Interviewer: The design is a nanobody against an AraC effector-binding domain-containing protein from Bacillales.

Target sequence: MVIKEIPEVEVAYVRHVGSYLDTRSAWDKLSNWMREQGLAARELSFIGVSLDDGNEVEEYACRYDACVTLPPGFTKQEHKDISYGTLPGGRFAVYSYYDTIPNFVLAYETMFRLWLPSSGYEADDRPCLELCLNDPKQDKEGKCRVDLHIPIRNRA

Starting binder: QVQLQESGGGLVQPGGSLRLSCAASGFNFEHYSMYWVRQAPEKGLEWVSTISADGSKTYYKDSVKGRFTVSRDNAKNTLYLQMNSLKPEDAAQYYCARFLYGMRAYRSDNYRGQGTQVTVSS

In silico complex, binder last:
Amino acid sequence: MVIKEIPEVEVAYVRHVGSYLDTRSAWDKLSNWMREQGLAARELSFIGVSLDDGNEVEEYACRYDACVTLPPGFTKQEHKDISYGTLPGGRFAVYSYYDTIPNFVLAYETMFRLWLPSSGYEADDRPCLELCLNDPKQDKEGKCRVDLHIPIRNRA
Amino acid sequence: QVQLQESGGGLVQPGGSLRLSCAASGFNFEHYSMYWVRQAPEKGLEWVSTISADGSKTYYKDSVKGRFTVSRDNAKNTLYLQMNSLKPEDAAQYYCARFLYGMRAYRSDNYRGQGTQVTVSS
């Protein structure tokens, strides 16, 4: 576990509604848009954001944003598939995950059930950020490399 | 109140088969993806299999592909795991689960049952 201060960042994103296991269409739309814009993937960060609590929102209605960071001075233009926004910064606890996509649910279990209760921190009311560090299709074992960012604050 | 109850575990010899069941109540079972996870002694939780809400998509840990089959009966609110060609490394406490994660995951309980024990020995 590593504690980091992360600045807020501007993003372009595609929203997926439904199972968080089925986000491929949103990422494909984002990738196509990047190609149209001439944006180089190696210079940008890809961030997944799960926006809903499954206790409060049924799976078919859960929101997920497939995000890419924008370069400085990028001119935002309307596009049918793309929205623009800002991801909040602040203090995060970062868990480095490297395994299959379906197994990723256990990274959340590790952070919230095992680490956070004894950490001296509380969870903060900002989104968790899933920083995608590889393309699993290029990985020899088909694994994804993700830094899971859990928003934290000091206990009052 | 969400309840999950696993059953069907037991003692089998290597190469044997077991069928696990998980009875669900207290939520709209057909609206959620469901998970099988397992825990061997002195080990952390290990993901085994996932099935989509309508049952149309299934996912497996590589070490169980071809040997295990996950299924569900949404009319009976029941999740199943058929385990064939069992190996000693499959011995564990098996849990069905509805994992919840996202922006407010720290406020949510992941729902899983009490588990059912699978033992593989000669």

How does it sit?

Designer: Every structure and binding effect here is a computational prediction, with no experimental measurement behind it. Numbering is sequential along each chain. CDR1 hydrogen-bonds to target E58 and E59, and framework W47 rests on the target helix at P102. CDR3 spreads between that helix and the target segment from S50 to E56.

Interviewer: What do R98H and R104K do in CDR3?

Designer: R98 hydrogen-bonds to target N55, while R104 lies against target D53 and pairs with E56. Predicted binding is essentially unchanged, so the start remains the incumbent, our best so far. H98 only grazes N55, and K104 keeps D53 but loses the salt bridge, suggesting these polar links are dispensable here.

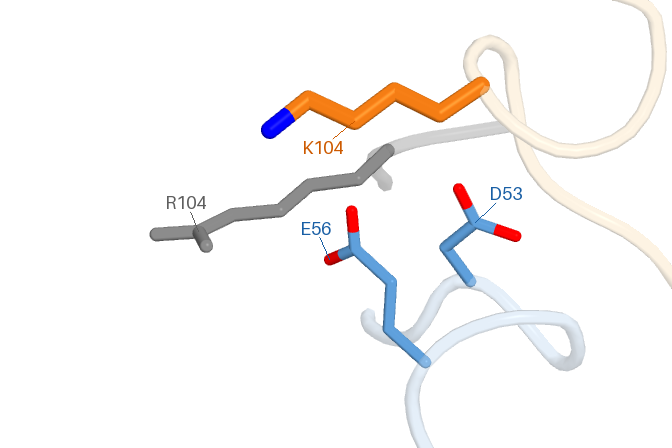
R104K near target D53 and E56, with the old binder overlaid on the new pose, the old side chain gray, the new orange and target residues blue. Here and below, any dashes link polar atoms that lie close in one sampled model; the discussion ignores those that don't recur across predictions.

Interviewer: And K57T in CDR2?

Designer: K57 forms a salt bridge with target D22. The mutant is predicted to bind about as well and is not kept. T57 finds no lasting partner, so the bridge probably adds little.

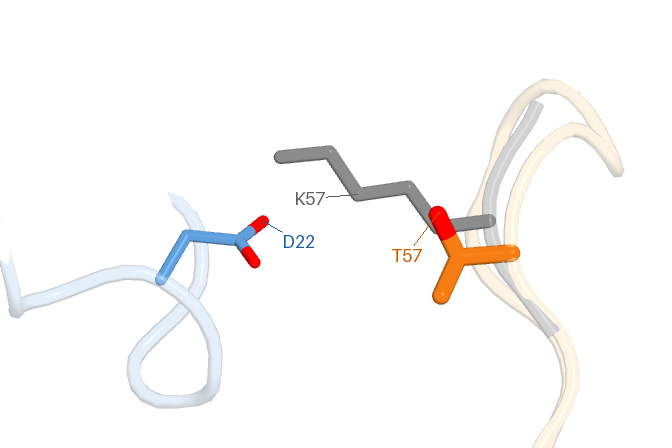
K57T beside target D22.

Interviewer: What about A105V in CDR3?

Designer: A105 rests on target F112. Valine is predicted to impair binding, so alanine stays. V105 also reaches target Y108, but binder N110 loses its hydrogen bond to target E109. The branched side chain may nudge the loop aside.

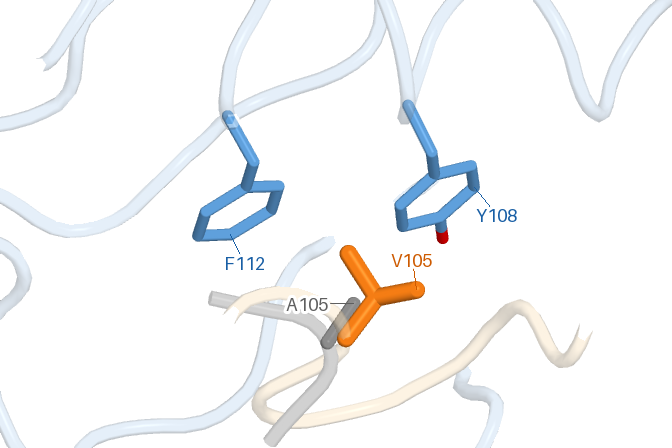
A105V with target Y108 and F112.

Interviewer: How do Y101R and M103P fare in that loop?

Designer: Y101 touches target Y20, V105 and Y108. M103 contacts target L51, R126 and P127, and shares a backbone hydrogen bond with S50. The pair is predicted to improve binding, making this mutant the incumbent.

R101 lies against target Y20, F104 and Y108, hydrogen-bonds to S50 and forms a salt bridge with E130. P103 sits on target L51 and D52. Arginine plausibly suits an aromatic patch with an acid within reach, and proline may stiffen the loop, but neither can be credited alone.

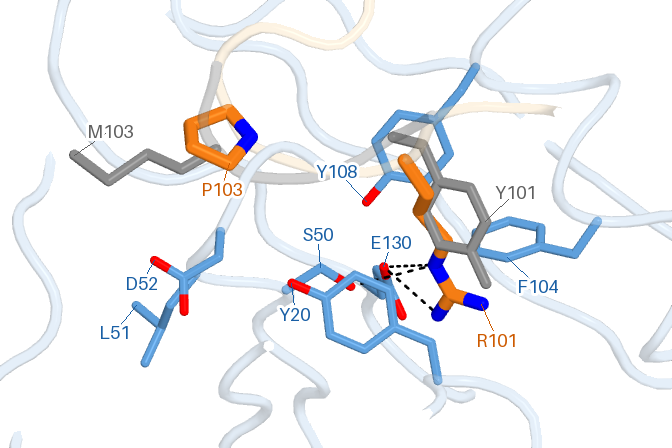
Y101R and M103P among target Y20, S50, L51, D52, F104, Y108 and E130.

Interviewer: What happens with Y59M and R101Y?

Designer: Y59, in CDR2, leans on target P102, and R101 holds the network just described. The mutant is predicted to bind far worse and is dropped. It has no reliable placement on the target, so contacts cannot explain the result.

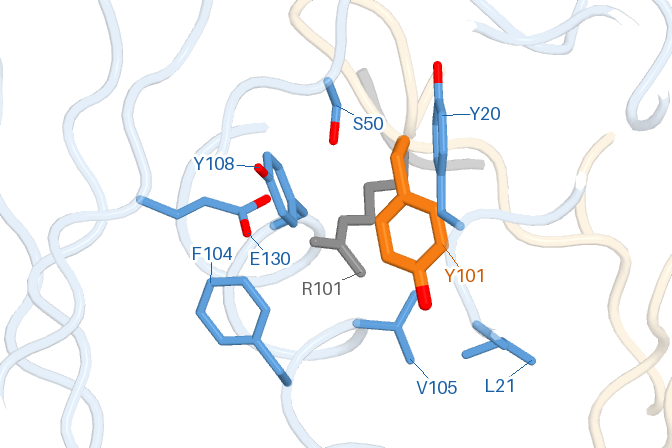
R101Y with target Y20, L21, S50, F104, V105, Y108 and E130.

Interviewer: And T50E with S108R?

Designer: T50, in CDR2, brushes target L21 and P102, while the backbone of CDR3's S108 hydrogen-bonds to target R113. These mutations are predicted to impair binding severely, and the incumbent stands. The pose is too uncertain to interpret, although an acid beside nonpolar residues and an arginine near another arginine could each be costly.

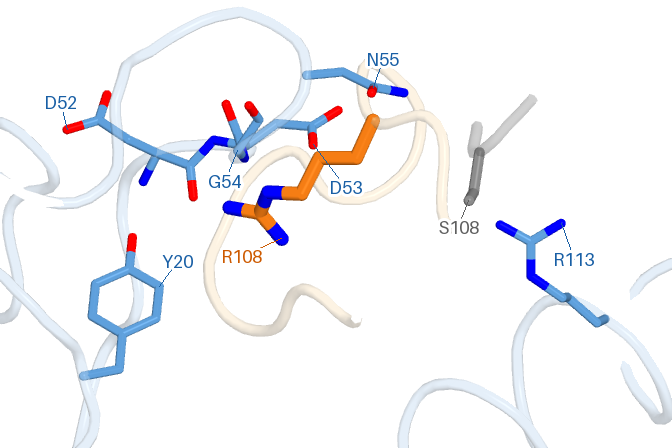
S108R, overlaid on the earlier design's pose, with target Y20, D52, D53, G54, N55 and R113.

Interviewer: What does R104K do alone?

Designer: R104 still touches target D53 and pairs with E56. Predicted binding holds level, so arginine stays. Lysine keeps both contacts this time, suggesting either positive side chain serves.

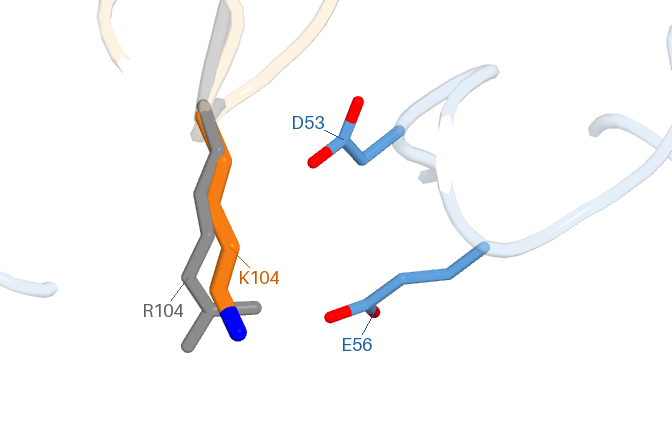
R104K beside target D53 and E56.

Interviewer: What about L100P with R101Y?

Designer: L100 lies on target G54 and N55, and R101 links the target's aromatic patch to S50 and E130. This mutant is predicted to bind worse and is set aside. P100 retains only N55, while Y101 touches target Y20 and Y108 without either polar link. Losing those links may be the cost, though proline could also distort the loop.

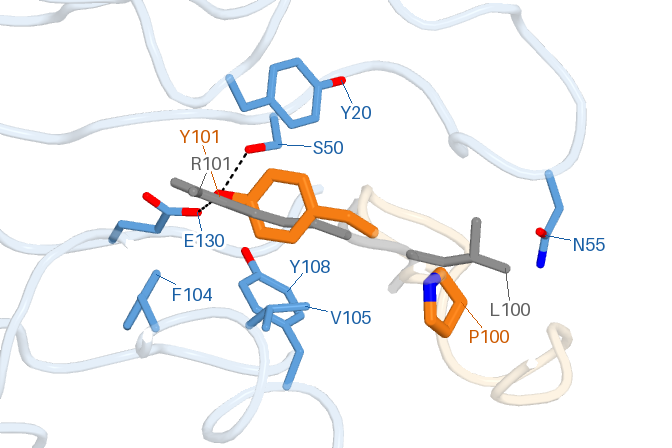
R101Y and L100P with target Y20, S50, N55, F104, V105, Y108 and E130.

Interviewer: And S33G with Y59H?

Designer: S33, in CDR1, hydrogen-bonds to target E59 through both backbone and side chain, and binder Y59 rests on target P102. Together the mutations are predicted to impair binding, so neither is kept. G33 retains only the backbone bond, while H59 touches target L21 and P102. The missing hydroxyl or glycine's flexibility may outweigh the added contacts, but histidine's share is unresolved.

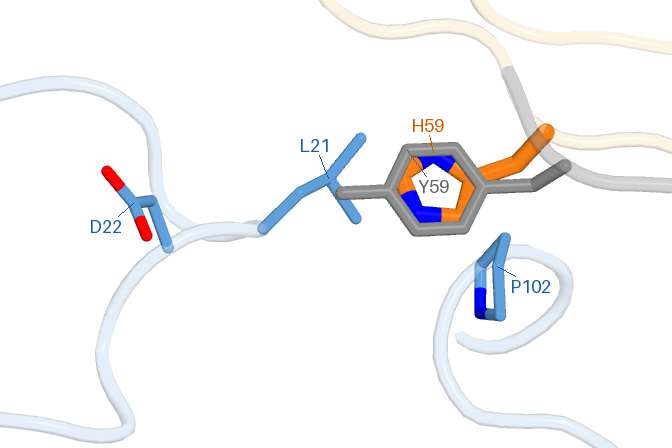
Y59H near target L21, D22 and P102.

Interviewer: How does K57T behave in this incumbent?

Designer: K57 still pairs with target D22. Again, predicted binding hardly moves, and lysine stays. Threonine gives up the bridge without replacing it, perhaps cheaply because water competes for such charges.

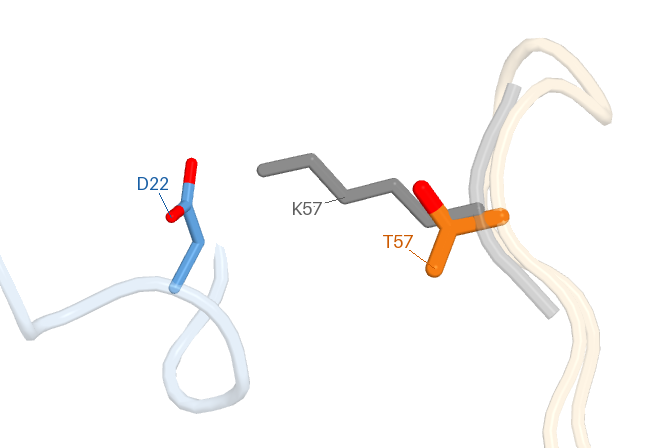
K57T with target D22.

Interviewer: What does F99L do in CDR3?

Designer: F99 presses against target V105 and L106. The mutant is predicted to bind far better and becomes the incumbent. L99 touches only V105, but binder S108 and N110 regain hydrogen bonds to target D53 and E109, respectively, and binder W47 reaches target T100. The smaller side chain probably lets its neighbours settle against the target while preserving a hydrophobic contact.

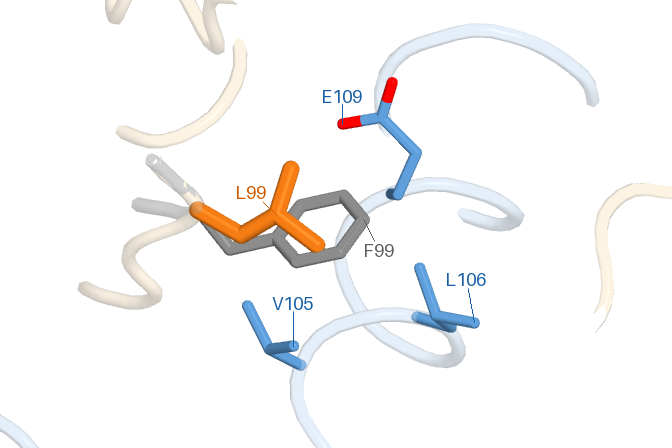
F99L beside target V105, L106 and E109.

Interviewer: And Y35L in CDR1?

Designer: Y35 also rests on target V105. Leucine here is predicted to impair binding, so tyrosine remains. L35 scarcely reaches V105, several binder residues pick up target L21, and binder R101 loses its bond to target S50. The ring's reach may keep the interface aligned.

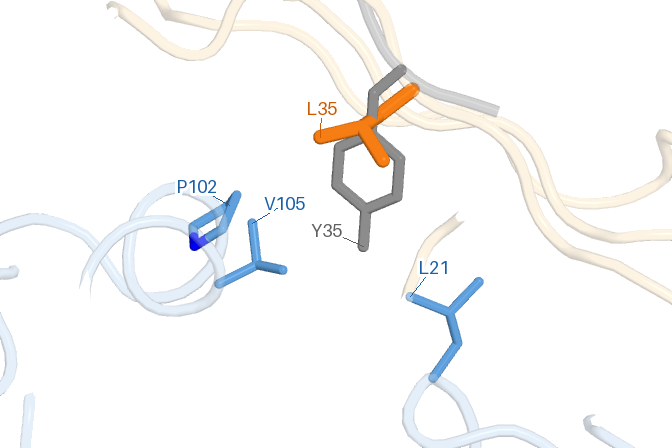
Y35L with target L21, P102 and V105.

Interviewer: What about L99V?

Designer: L99 sits against target V105. With valine, the design is predicted to bind far worse, so leucine stays. V99 only skims V105, and the bonds from binder S108 and N110 to target D53 and E109 disappear. The position seems sensitive to size, with phenylalanine too bulky and valine too short.

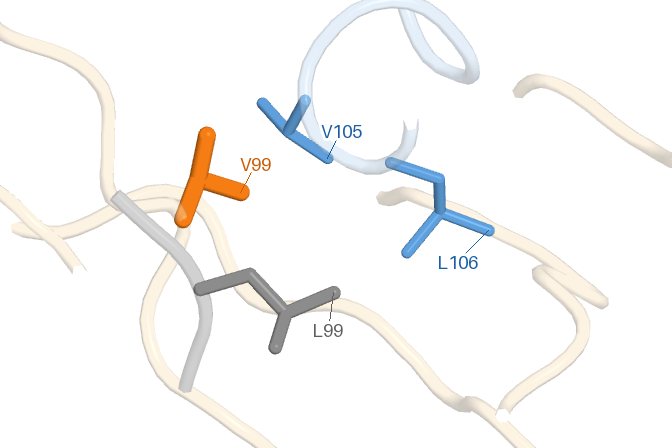
L99V near target V105 and L106.

Interviewer: How do R101Y and N110D fare?

Designer: R101 has its aromatic and polar partners, while N110, also in CDR3, touches and hydrogen-bonds to target E109. The pair is predicted to impair binding greatly and is discarded. Y101 keeps only target Y20, adding a backbone bond to G54, and D110 makes no stable contact. Repulsion from E109 and loss of the arginine network could both contribute.

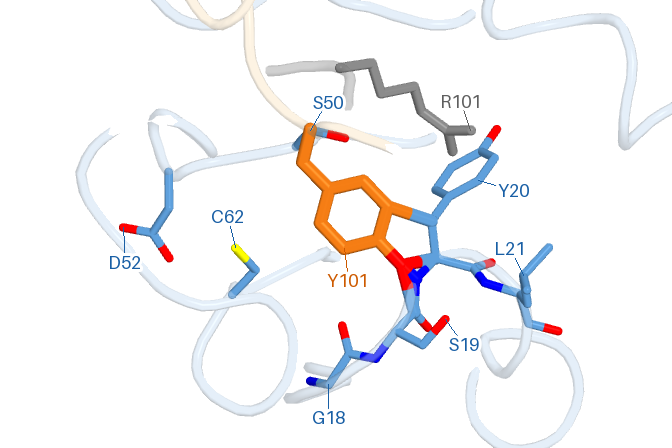
R101Y with target G18, S19, Y20, L21, S50, D52 and C62.

Interviewer: And R101N with Y111T?

Designer: R101 reaches target S50 and E130 across the aromatic patch, whereas CDR3's Y111 just brushes target N55. This mutant is predicted to bind far worse, leaving the incumbent in place. N101 keeps target Y20 and Y108 but loses F104, S50 and E130, while T111 gains a hydrogen bond to target R113. Short, neutral asparagine probably cannot replace arginine, though Y111T may share the blame.

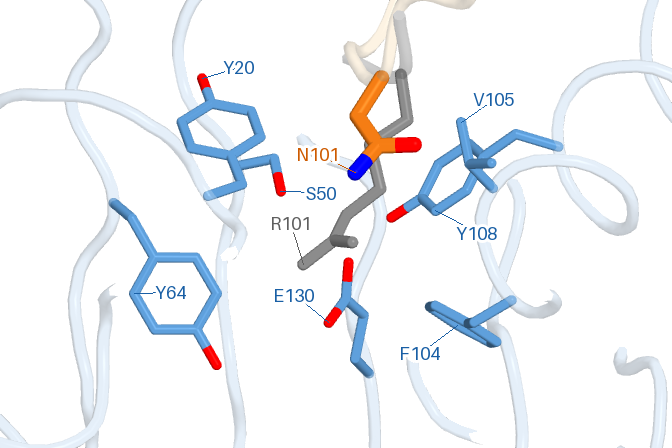
R101N among target Y20, S50, Y64, F104, V105, Y108 and E130.

Interviewer: Which design comes out best overall?

Designer: The one carrying F99L, Y101R and M103P. It is predicted to bind far better than the start, with a confidently modelled interface.

Final binder: QVQLQESGGGLVQPGGSLRLSCAASGFNFEHYSMYWVRQAPEKGLEWVSTISADGSKTYYKDSVKGRFTVSRDNAKNTLYLQMNSLKPEDAAQYYCARLLRGPRAYRSDNYRGQGTQVTVSS

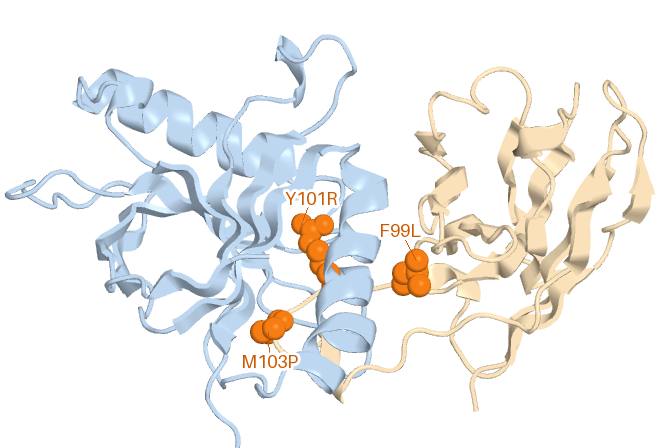
The final complex, with the target pale blue, the binder pale orange and the side chains from F99L, Y101R and M103P as orange spheres.

Interviewer: What does this target want from a binder?

Designer: The predictions favor a careful fit against the target helix: leucine at binder position 99 and tyrosine at 35 on target V105, and a small alanine at 105 on target F112. Single mutations support each choice.

They also favor arginine at binder position 101, spanning the aromatic patch to target S50 and E130, alongside proline at 103. Binder S33 and N110 offer neutral hydrogen-bond donors to target E59 and E109. These preferences are less certain because they come from paired mutations. The salt bridge from binder position 57 appears optional, and 104 accepts either lysine or arginine.

The predictions argue against a bulky ring or a short valine at binder position 99, shortening 35 or enlarging 105. More tentatively, they discourage replacing R101 or introducing acids at 50 and 110 or arginine at 108.